# Nanobody substitutions against an LprI-like domain protein

The target is a lysozyme inhibitor LprI-like N-terminal domain-containing protein, and the sequence used may be just one domain of it.

Target sequence: MRKLLIAGLLLLGAIAFAGKYENELTERMKVAEEKAQTGWDSGVRADMVNASLDLDKEWEKEMNKVYDLILKKLPAKEKTKFKSEQQKWLKNRESQVQKAYDKYTKEEGPRMAGELAASERLSITKERVLELAKRYDKMNVKK

Starting nanobody: DVQLQASGGGSVQAGGSLRLSCVASQNISSLVYMGWYRQVPGSQRERVALIPHGYPNFAGSVEGRFTISRDNAKNSIYLQMNNLKPEDSAVYYCRAGRFISYWGQGTQVTVSS

The site is almost entirely helical. One side includes the target's Trp40, Arg45 and Met48; the rest runs from Gln96 to Glu127, mixing glutamates with Tyr104, Met112 and Leu116. The starting nanobody meets it with all three binding loops (CDRs) and the framework residues Tyr37 and Arg47. Numbering is sequential along each chain and follows no antibody scheme.

Every structure and binding outcome here is computed, with nothing measured. Each candidate alters the working design, the best so far, and is compared with it.

## Leucine 31 to phenylalanine

This candidate comes out ahead in the prediction and becomes the working design. Neither side chain at this CDR1 position holds a steady contact with the target, so the contacts leave the gain unexplained.

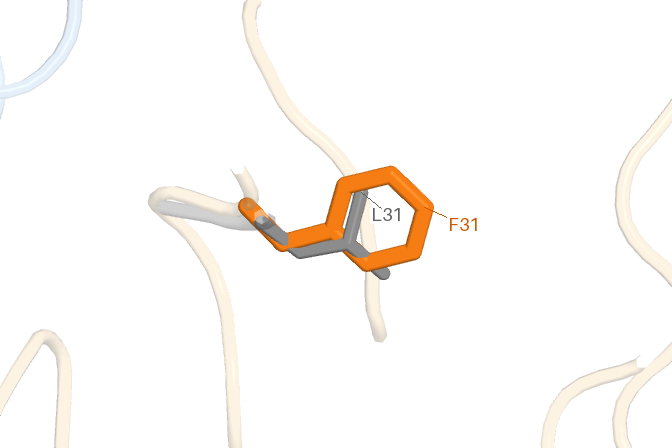
Leucine 31 to phenylalanine, with no target residue close enough to draw; close-ups show old side chains gray, new ones orange and target residues blue. Here and below, any dashes link polar atoms that lie close in one sampled model; the discussion ignores those that don't recur across predictions.

## Valine 32 to aspartate, glycine 54 to arginine, arginine 98 to histidine

Computed binding goes down sharply, and no reliable complex emerges. In the working design, CDR1's Val32 rests against the target's Leu116, Ser119 and Glu120, where aspartate would probably meet repulsion. CDR3's Arg98 forms salt bridges with the target's Glu120 and Glu127, which the shorter, mostly neutral histidine is unlikely to keep. CDR2's Gly54 only grazes the target.

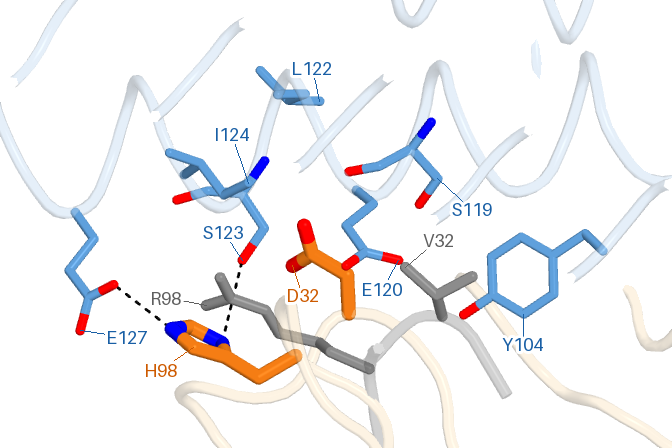
Arginine 98 to histidine and valine 32 to aspartate, near target Ser119, Glu120 and Glu127.

## Valine 32 to tyrosine, asparagine 57 to serine

The pair comes out far behind in the prediction, with its placement uncertain. Tyrosine may be too bulky for valine's spot against the target helix, while serine shortens the CDR2 side chain that lies on the target's Met112. Either could be responsible.

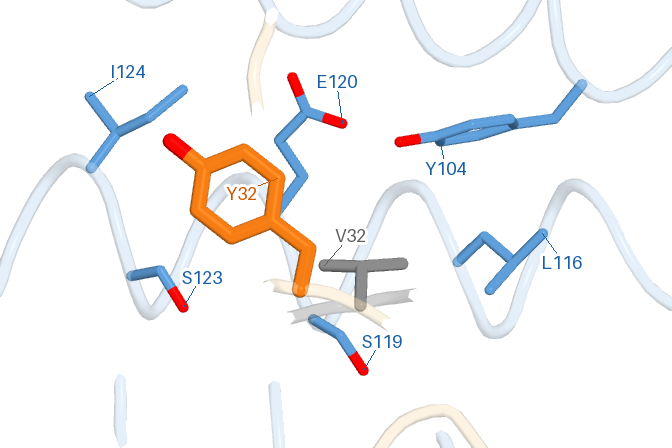
Valine 32 to tyrosine, near target Leu116, Ser119 and Glu120.

## Serine 30 to lysine, asparagine 57 to aspartate, arginine 95 to serine

Computed binding goes down by a wide margin. The binder's Asp57 gains a salt bridge to the target's Arg45, but position 30 loses its backbone hydrogen bond to the target's Ser123. In CDR3, serine gives up Arg95's bridges to the target's Glu107 and Glu108, and the binder's Tyr33 also loses packing. The missing bridges are a plausible cause.

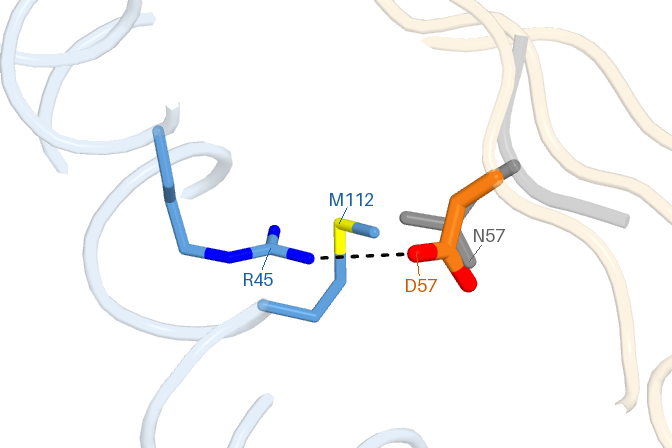
Asparagine 57 to aspartate, with target Arg45 and Met112.

## Tyrosine 33 to phenylalanine, leucine 50 to alanine, arginine 98 to lysine

This candidate falls far behind in the prediction and has no dependable pose. The binder's Tyr33 had leaned on the target's Tyr104 and Leu116, and its Leu50 on Glu108. Lysine keeps the charge at 98 but may not span two glutamates as arginine's broad tip does. The three effects cannot be separated.

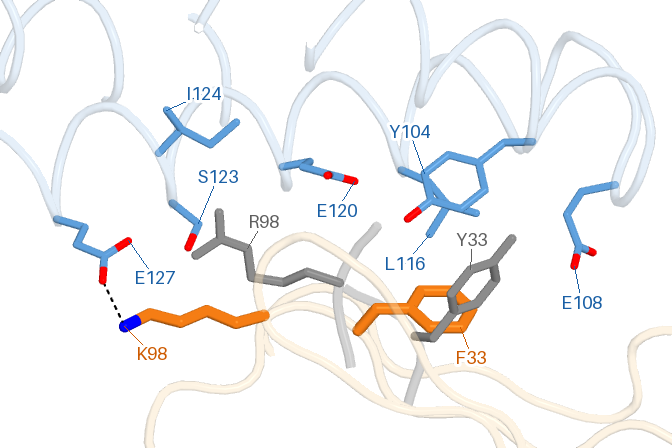
Arginine 98 to lysine and tyrosine 33 to phenylalanine, near target Tyr104, Leu116, Glu120 and Glu127.

## Tyrosine 55 to serine, glycine 97 to alanine, phenylalanine 99 to leucine

Computed binding goes up, and all three substitutions carry forward. The binder's Leu99 packs against the target's Gln96, Lys99 and Ala100, keeping phenylalanine's backbone hydrogen bonds to Lys103 and Glu120. The new Ala97 brushes the target's Tyr104, while Ser55 gives up tyrosine's packing on Gly43 and Met48. CDR3 may be seated better, since the binder's Arg98 and Ser101 gain hydrogen bonds to the target's Lys103.

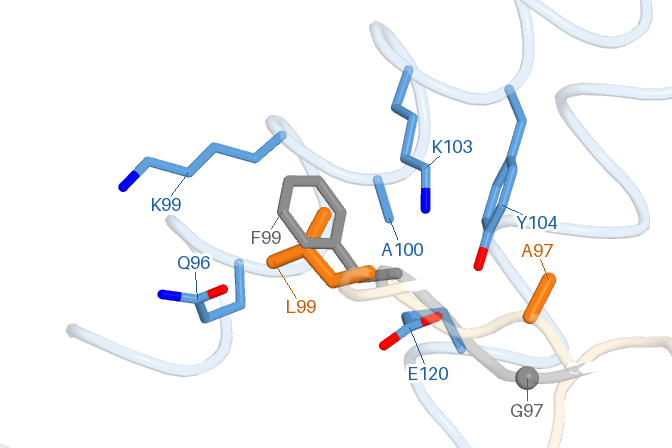
Phenylalanine 99 to leucine and glycine 97 to alanine, with target Gln96, Lys99, Ala100 and Tyr104.

## Arginine 95 to proline, alanine 97 to isoleucine, leucine 99 to isoleucine

Computed binding goes down steeply, leaving no trustworthy pose. Proline cannot bridge to the target's Glu107 and Glu108, and it restricts the backbone. The isoleucines branch close to the main chain and might also distort CDR3 where it hydrogen-bonds to the target.

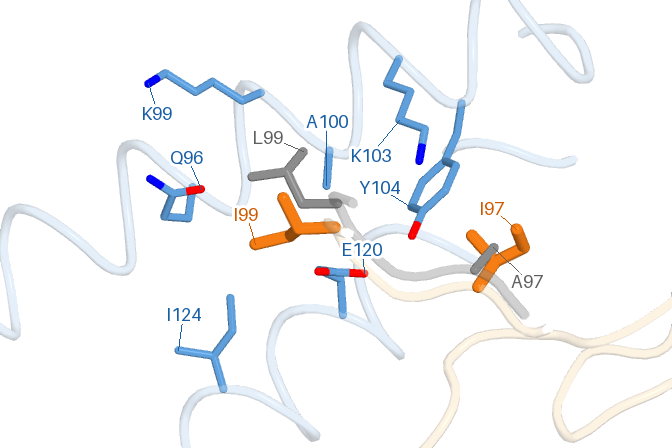
Leucine 99 to isoleucine and alanine 97 to isoleucine, near target Gln96, Lys103, Tyr104 and Glu120.

## Tyrosine 33 to glutamate, alanine 97 to serine

These come out far behind in the prediction, without a settled complex. The binder's Tyr33 had contacted the target's Tyr104 and Leu116 and hydrogen-bonded to Glu108. Glutamate there would probably be repelled by Glu108, though the more polar Ser97 may contribute too.

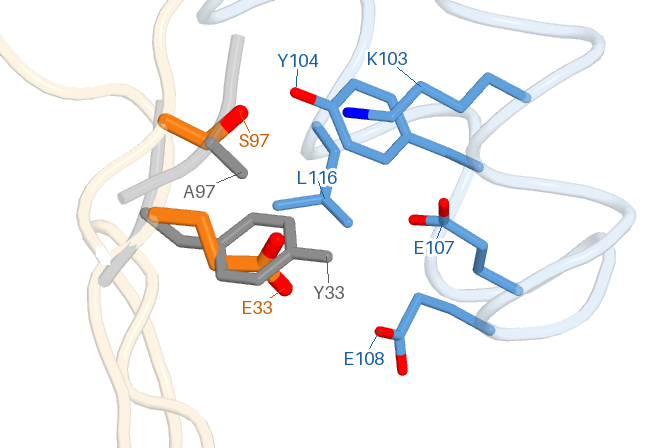
Tyrosine 33 to glutamate and alanine 97 to serine, near target Tyr104, Glu107, Glu108 and Leu116.

## Serine 30 to threonine, arginine 98 to glutamate, leucine 99 to phenylalanine

Computed binding goes down a long way, and the model cannot place the nanobody reliably. Charge reversal at 98 is the likeliest cause, as it points an acid at the target's Glu120 and Glu127. Phenylalanine served at 99 earlier, and position 30 had bonded to the target through its backbone.

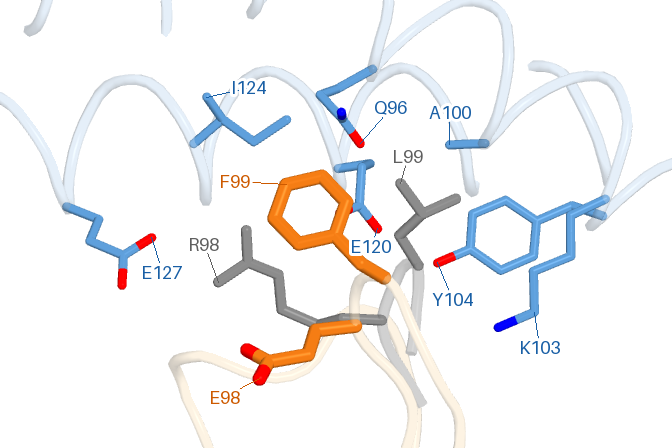
Leucine 99 to phenylalanine and arginine 98 to glutamate, laid onto the earlier design's pose near target Gln96, Glu120 and Glu127.

## Histidine 53 to methionine, leucine 99 to tyrosine

The prediction puts this candidate far behind, with no convincing pose. CDR2's His53 had packed against the target's Trp40 and hydrogen-bonded to Ser119, a double role that methionine fills poorly. Tyrosine at 99 might also crowd the helix around the target's Ala100.

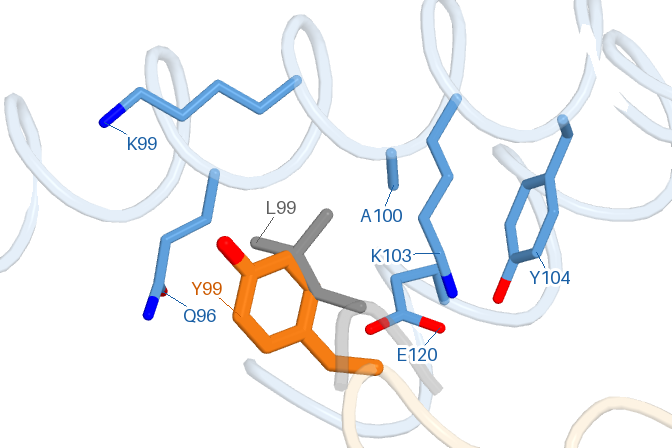
Leucine 99 to tyrosine, near target Gln96, Lys99 and Ala100.

## Tyrosine 33 to alanine, isoleucine 100 to aspartate

The pair comes out ahead in the prediction and joins the working design. Alanine gives up the ring's packing and its hydrogen bond to the target's Glu108, so those contacts are dispensable here. The binder's Asp100, like isoleucine, only skims the target's Lys103, although its charge suits that neighbor. The interface may resettle around the smaller residue 33: the binder's Pro52, Ala97 and Leu99 gain packing on the target's Glu115, Tyr104 and Glu120 respectively, while Val32 loses some.

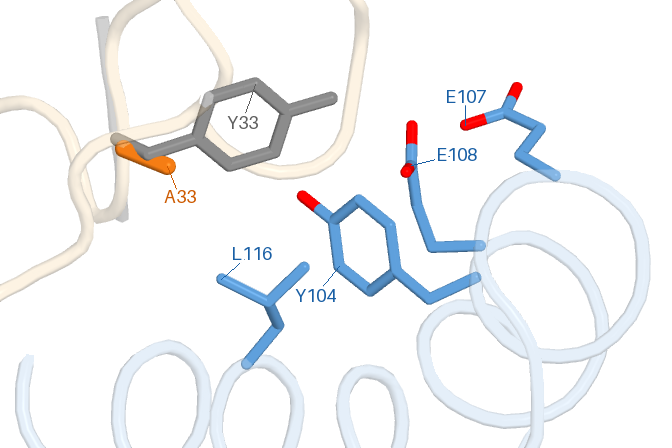
Tyrosine 33 to alanine, with target Tyr104, Glu108 and Leu116.

## Glycine 54 to threonine, serine 55 to aspartate, asparagine 57 to aspartate

Computed binding goes down heavily. In CDR2, Thr54 gains a hydrogen bond to the target's Asp41, Asp55 shifts from Met48 to Gly43, and Asp57 bridges to Arg45. These contacts do not account for the drop. The loop may need glycine's flexibility, or tolerate an acid poorly so near the target's Asp41.

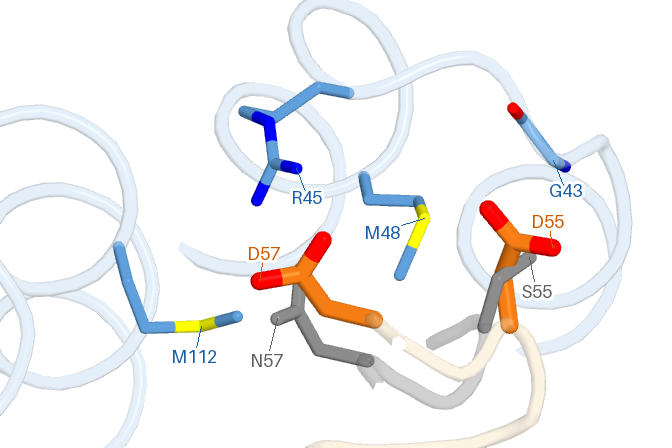
Serine 55 to aspartate and asparagine 57 to aspartate, with target Gly43, Arg45, Met48 and Met112.

## Serine 30 to lysine, proline 52 to lysine, asparagine 57 to aspartate

Computed binding goes up, and the working design takes all three. CDR2's Lys52 adds a salt bridge to the target's Glu115, where proline only packed, and also lies along Leu116. Its partner Asp57 bridges to the target's Arg45 and stays on Met112. Each also sits near a like charge, but together they appear to complement the target's Arg45 and Glu115. Position 30 has no steady contact before or after.

Lys30 and Asp57 earlier fared badly alongside serine 95, which casts suspicion on that serine.

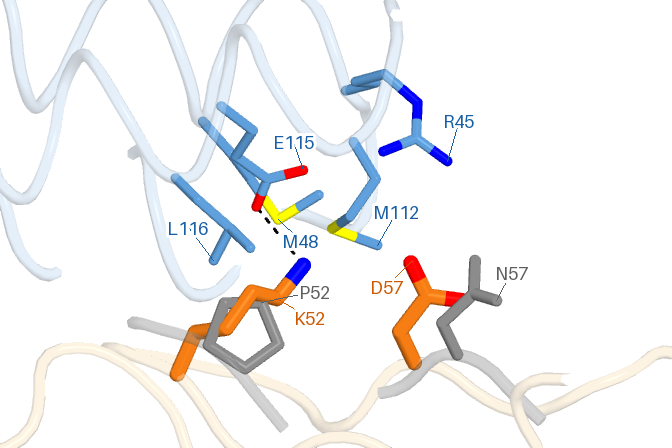
Proline 52 to lysine and asparagine 57 to aspartate, with target Arg45, Met112, Glu115 and Leu116.

## Arginine 95 to leucine

This candidate comes out behind in the prediction. Leucine finds no lasting contact where arginine bridged the target's Glu107 and Glu108, and the binder's Asp57 also loses its bridge to Arg45. As a lone substitution, it directly supports keeping arginine here, probably for its charge.

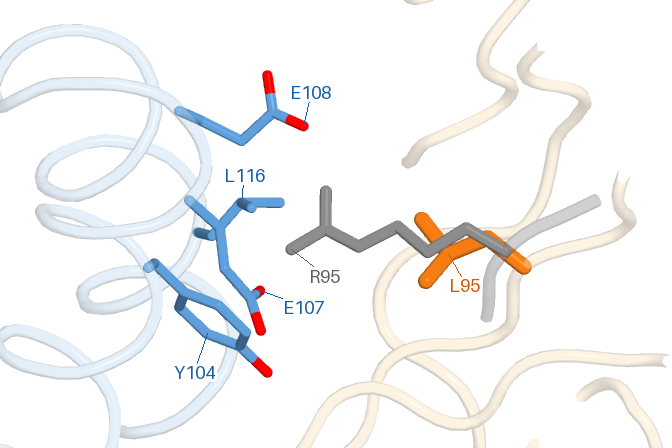
Arginine 95 to leucine, with target Glu107 and Glu108.

## Aspartate 57 to glutamate, leucine 99 to arginine, serine 101 to glycine

Computed binding goes down substantially. The binder's Glu57 keeps the bridge to the target's Arg45 but leaves Met112, and Gly101 loses serine's hydrogen bond to Glu107. The new Arg99 reaches the target's Glu127, yet its backbone bond to Tyr104 disappears, as does Arg98's bridge to Glu120. The adjacent arginines may compete for one acidic patch.

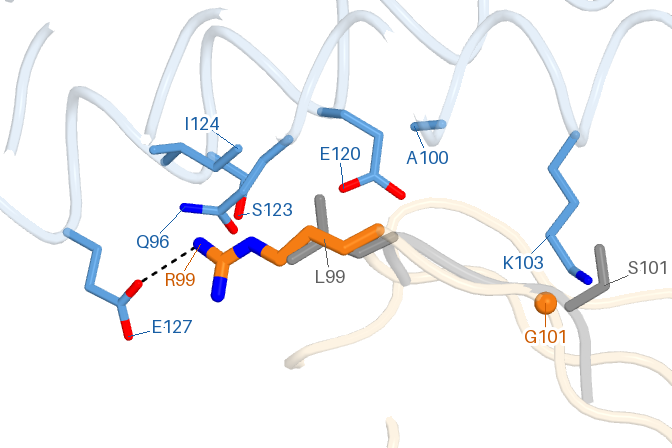
Leucine 99 to arginine and serine 101 to glycine, with target Gln96, Lys103, Glu120 and Glu127.

## Phenylalanine 58 to tyrosine

The prediction is about level, so phenylalanine stays. Neither ring at this CDR2 position engages the target steadily, which probably leaves the added hydroxyl little to do.

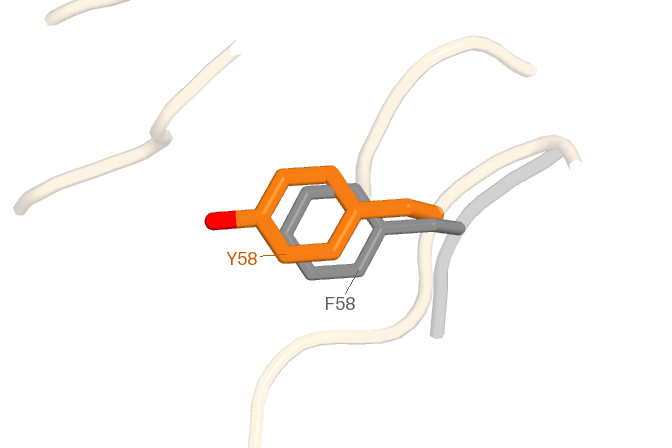
Phenylalanine 58 to tyrosine, with no target residue near enough to draw.

## Valine 32 to tyrosine

On its own, this substitution comes out far behind in the prediction. Valine touched the target's Ser119 and Glu120; tyrosine extends that packing to Tyr104 and Leu116 and hydrogen-bonds to Tyr104 and Glu120. However, the binder's Ala97 and Leu99 lose their hold on Tyr104. The ring seems to gain its contacts by displacing CDR3.

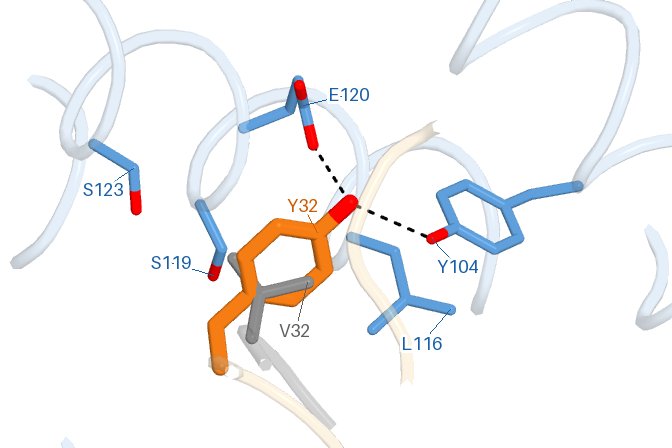
Valine 32 to tyrosine, with target Tyr104, Leu116, Ser119 and Glu120.

## Arginine 95 to tyrosine, arginine 98 to tyrosine, aspartate 100 to glutamate

Computed binding goes down markedly. The tyrosines hydrogen-bond to the target's Glu107 and Glu127, but both arginines' salt bridges are gone. The binder's Asp100, which by now bridges to the target's Lys103, becomes a glutamate that hardly reaches it. Neutral hydrogen bonds appear to be poor replacements for these charge pairs.

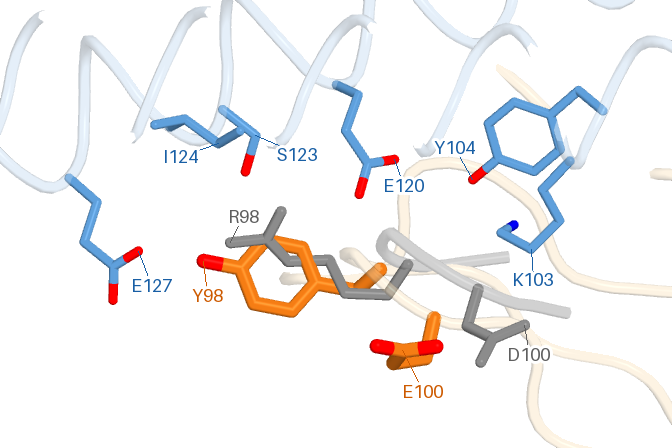
Arginine 98 to tyrosine and aspartate 100 to glutamate, with target Lys103, Glu120 and Glu127.

## The resulting design and what the target favors

The best design is the one that introduced Lys30, Lys52 and Asp57, and it also carries Phe31, Ala33, Ser55, Ala97, Leu99 and Asp100. It comes out far ahead of the start in the prediction, with a confidently modelled interface.

Final nanobody: DVQLQASGGGSVQAGGSLRLSCVASQNISKFVAMGWYRQVPGSQRERVALIKHGSPDFAGSVEGRFTISRDNAKNSIYLQMNNLKPEDSAVYYCRAARLDSYWGQGTQVTVSS

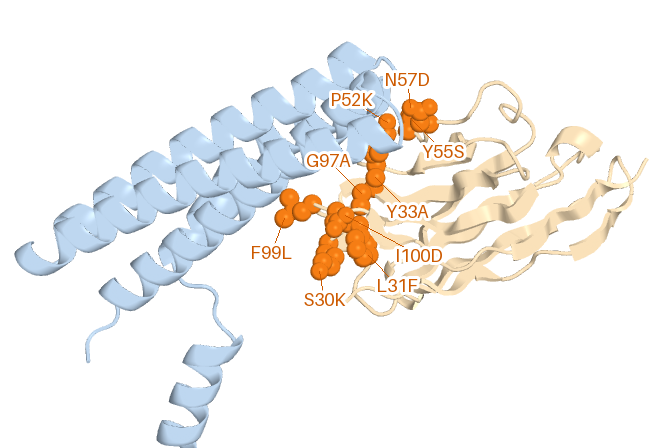
The final complex, with the target pale blue, the binder pale orange and side chains that differ from the start as orange spheres.

The predictions favor matched charges. The binder's Arg95 meets the target's Glu107 and Glu108, and its Arg98 meets Glu120 and Glu127, though Arg98 was only ever replaced alongside other residues. The binder's Lys52, Asp57 and Asp100 pair with the target's Glu115, Arg45 and Lys103 respectively. Framework Tyr37 and Arg47, never varied, also hold the target's Glu108.

Between these charges, the predictions favor modest side chains on the binder: valine at 32, alanine at 33 and 97, and leucine at 99, whose backbone bonds to the target's Tyr104 and Glu120. The binder's His53 supplies a polar ring for the target's Trp40 and Ser119, and its Ser101 a hydroxyl for Glu107.

The predictions argue against replacing either CDR3 arginine, aiming acids at the target's glutamate patches, or putting tyrosine at binder position 32, where added contacts appear to cost CDR3 its fit.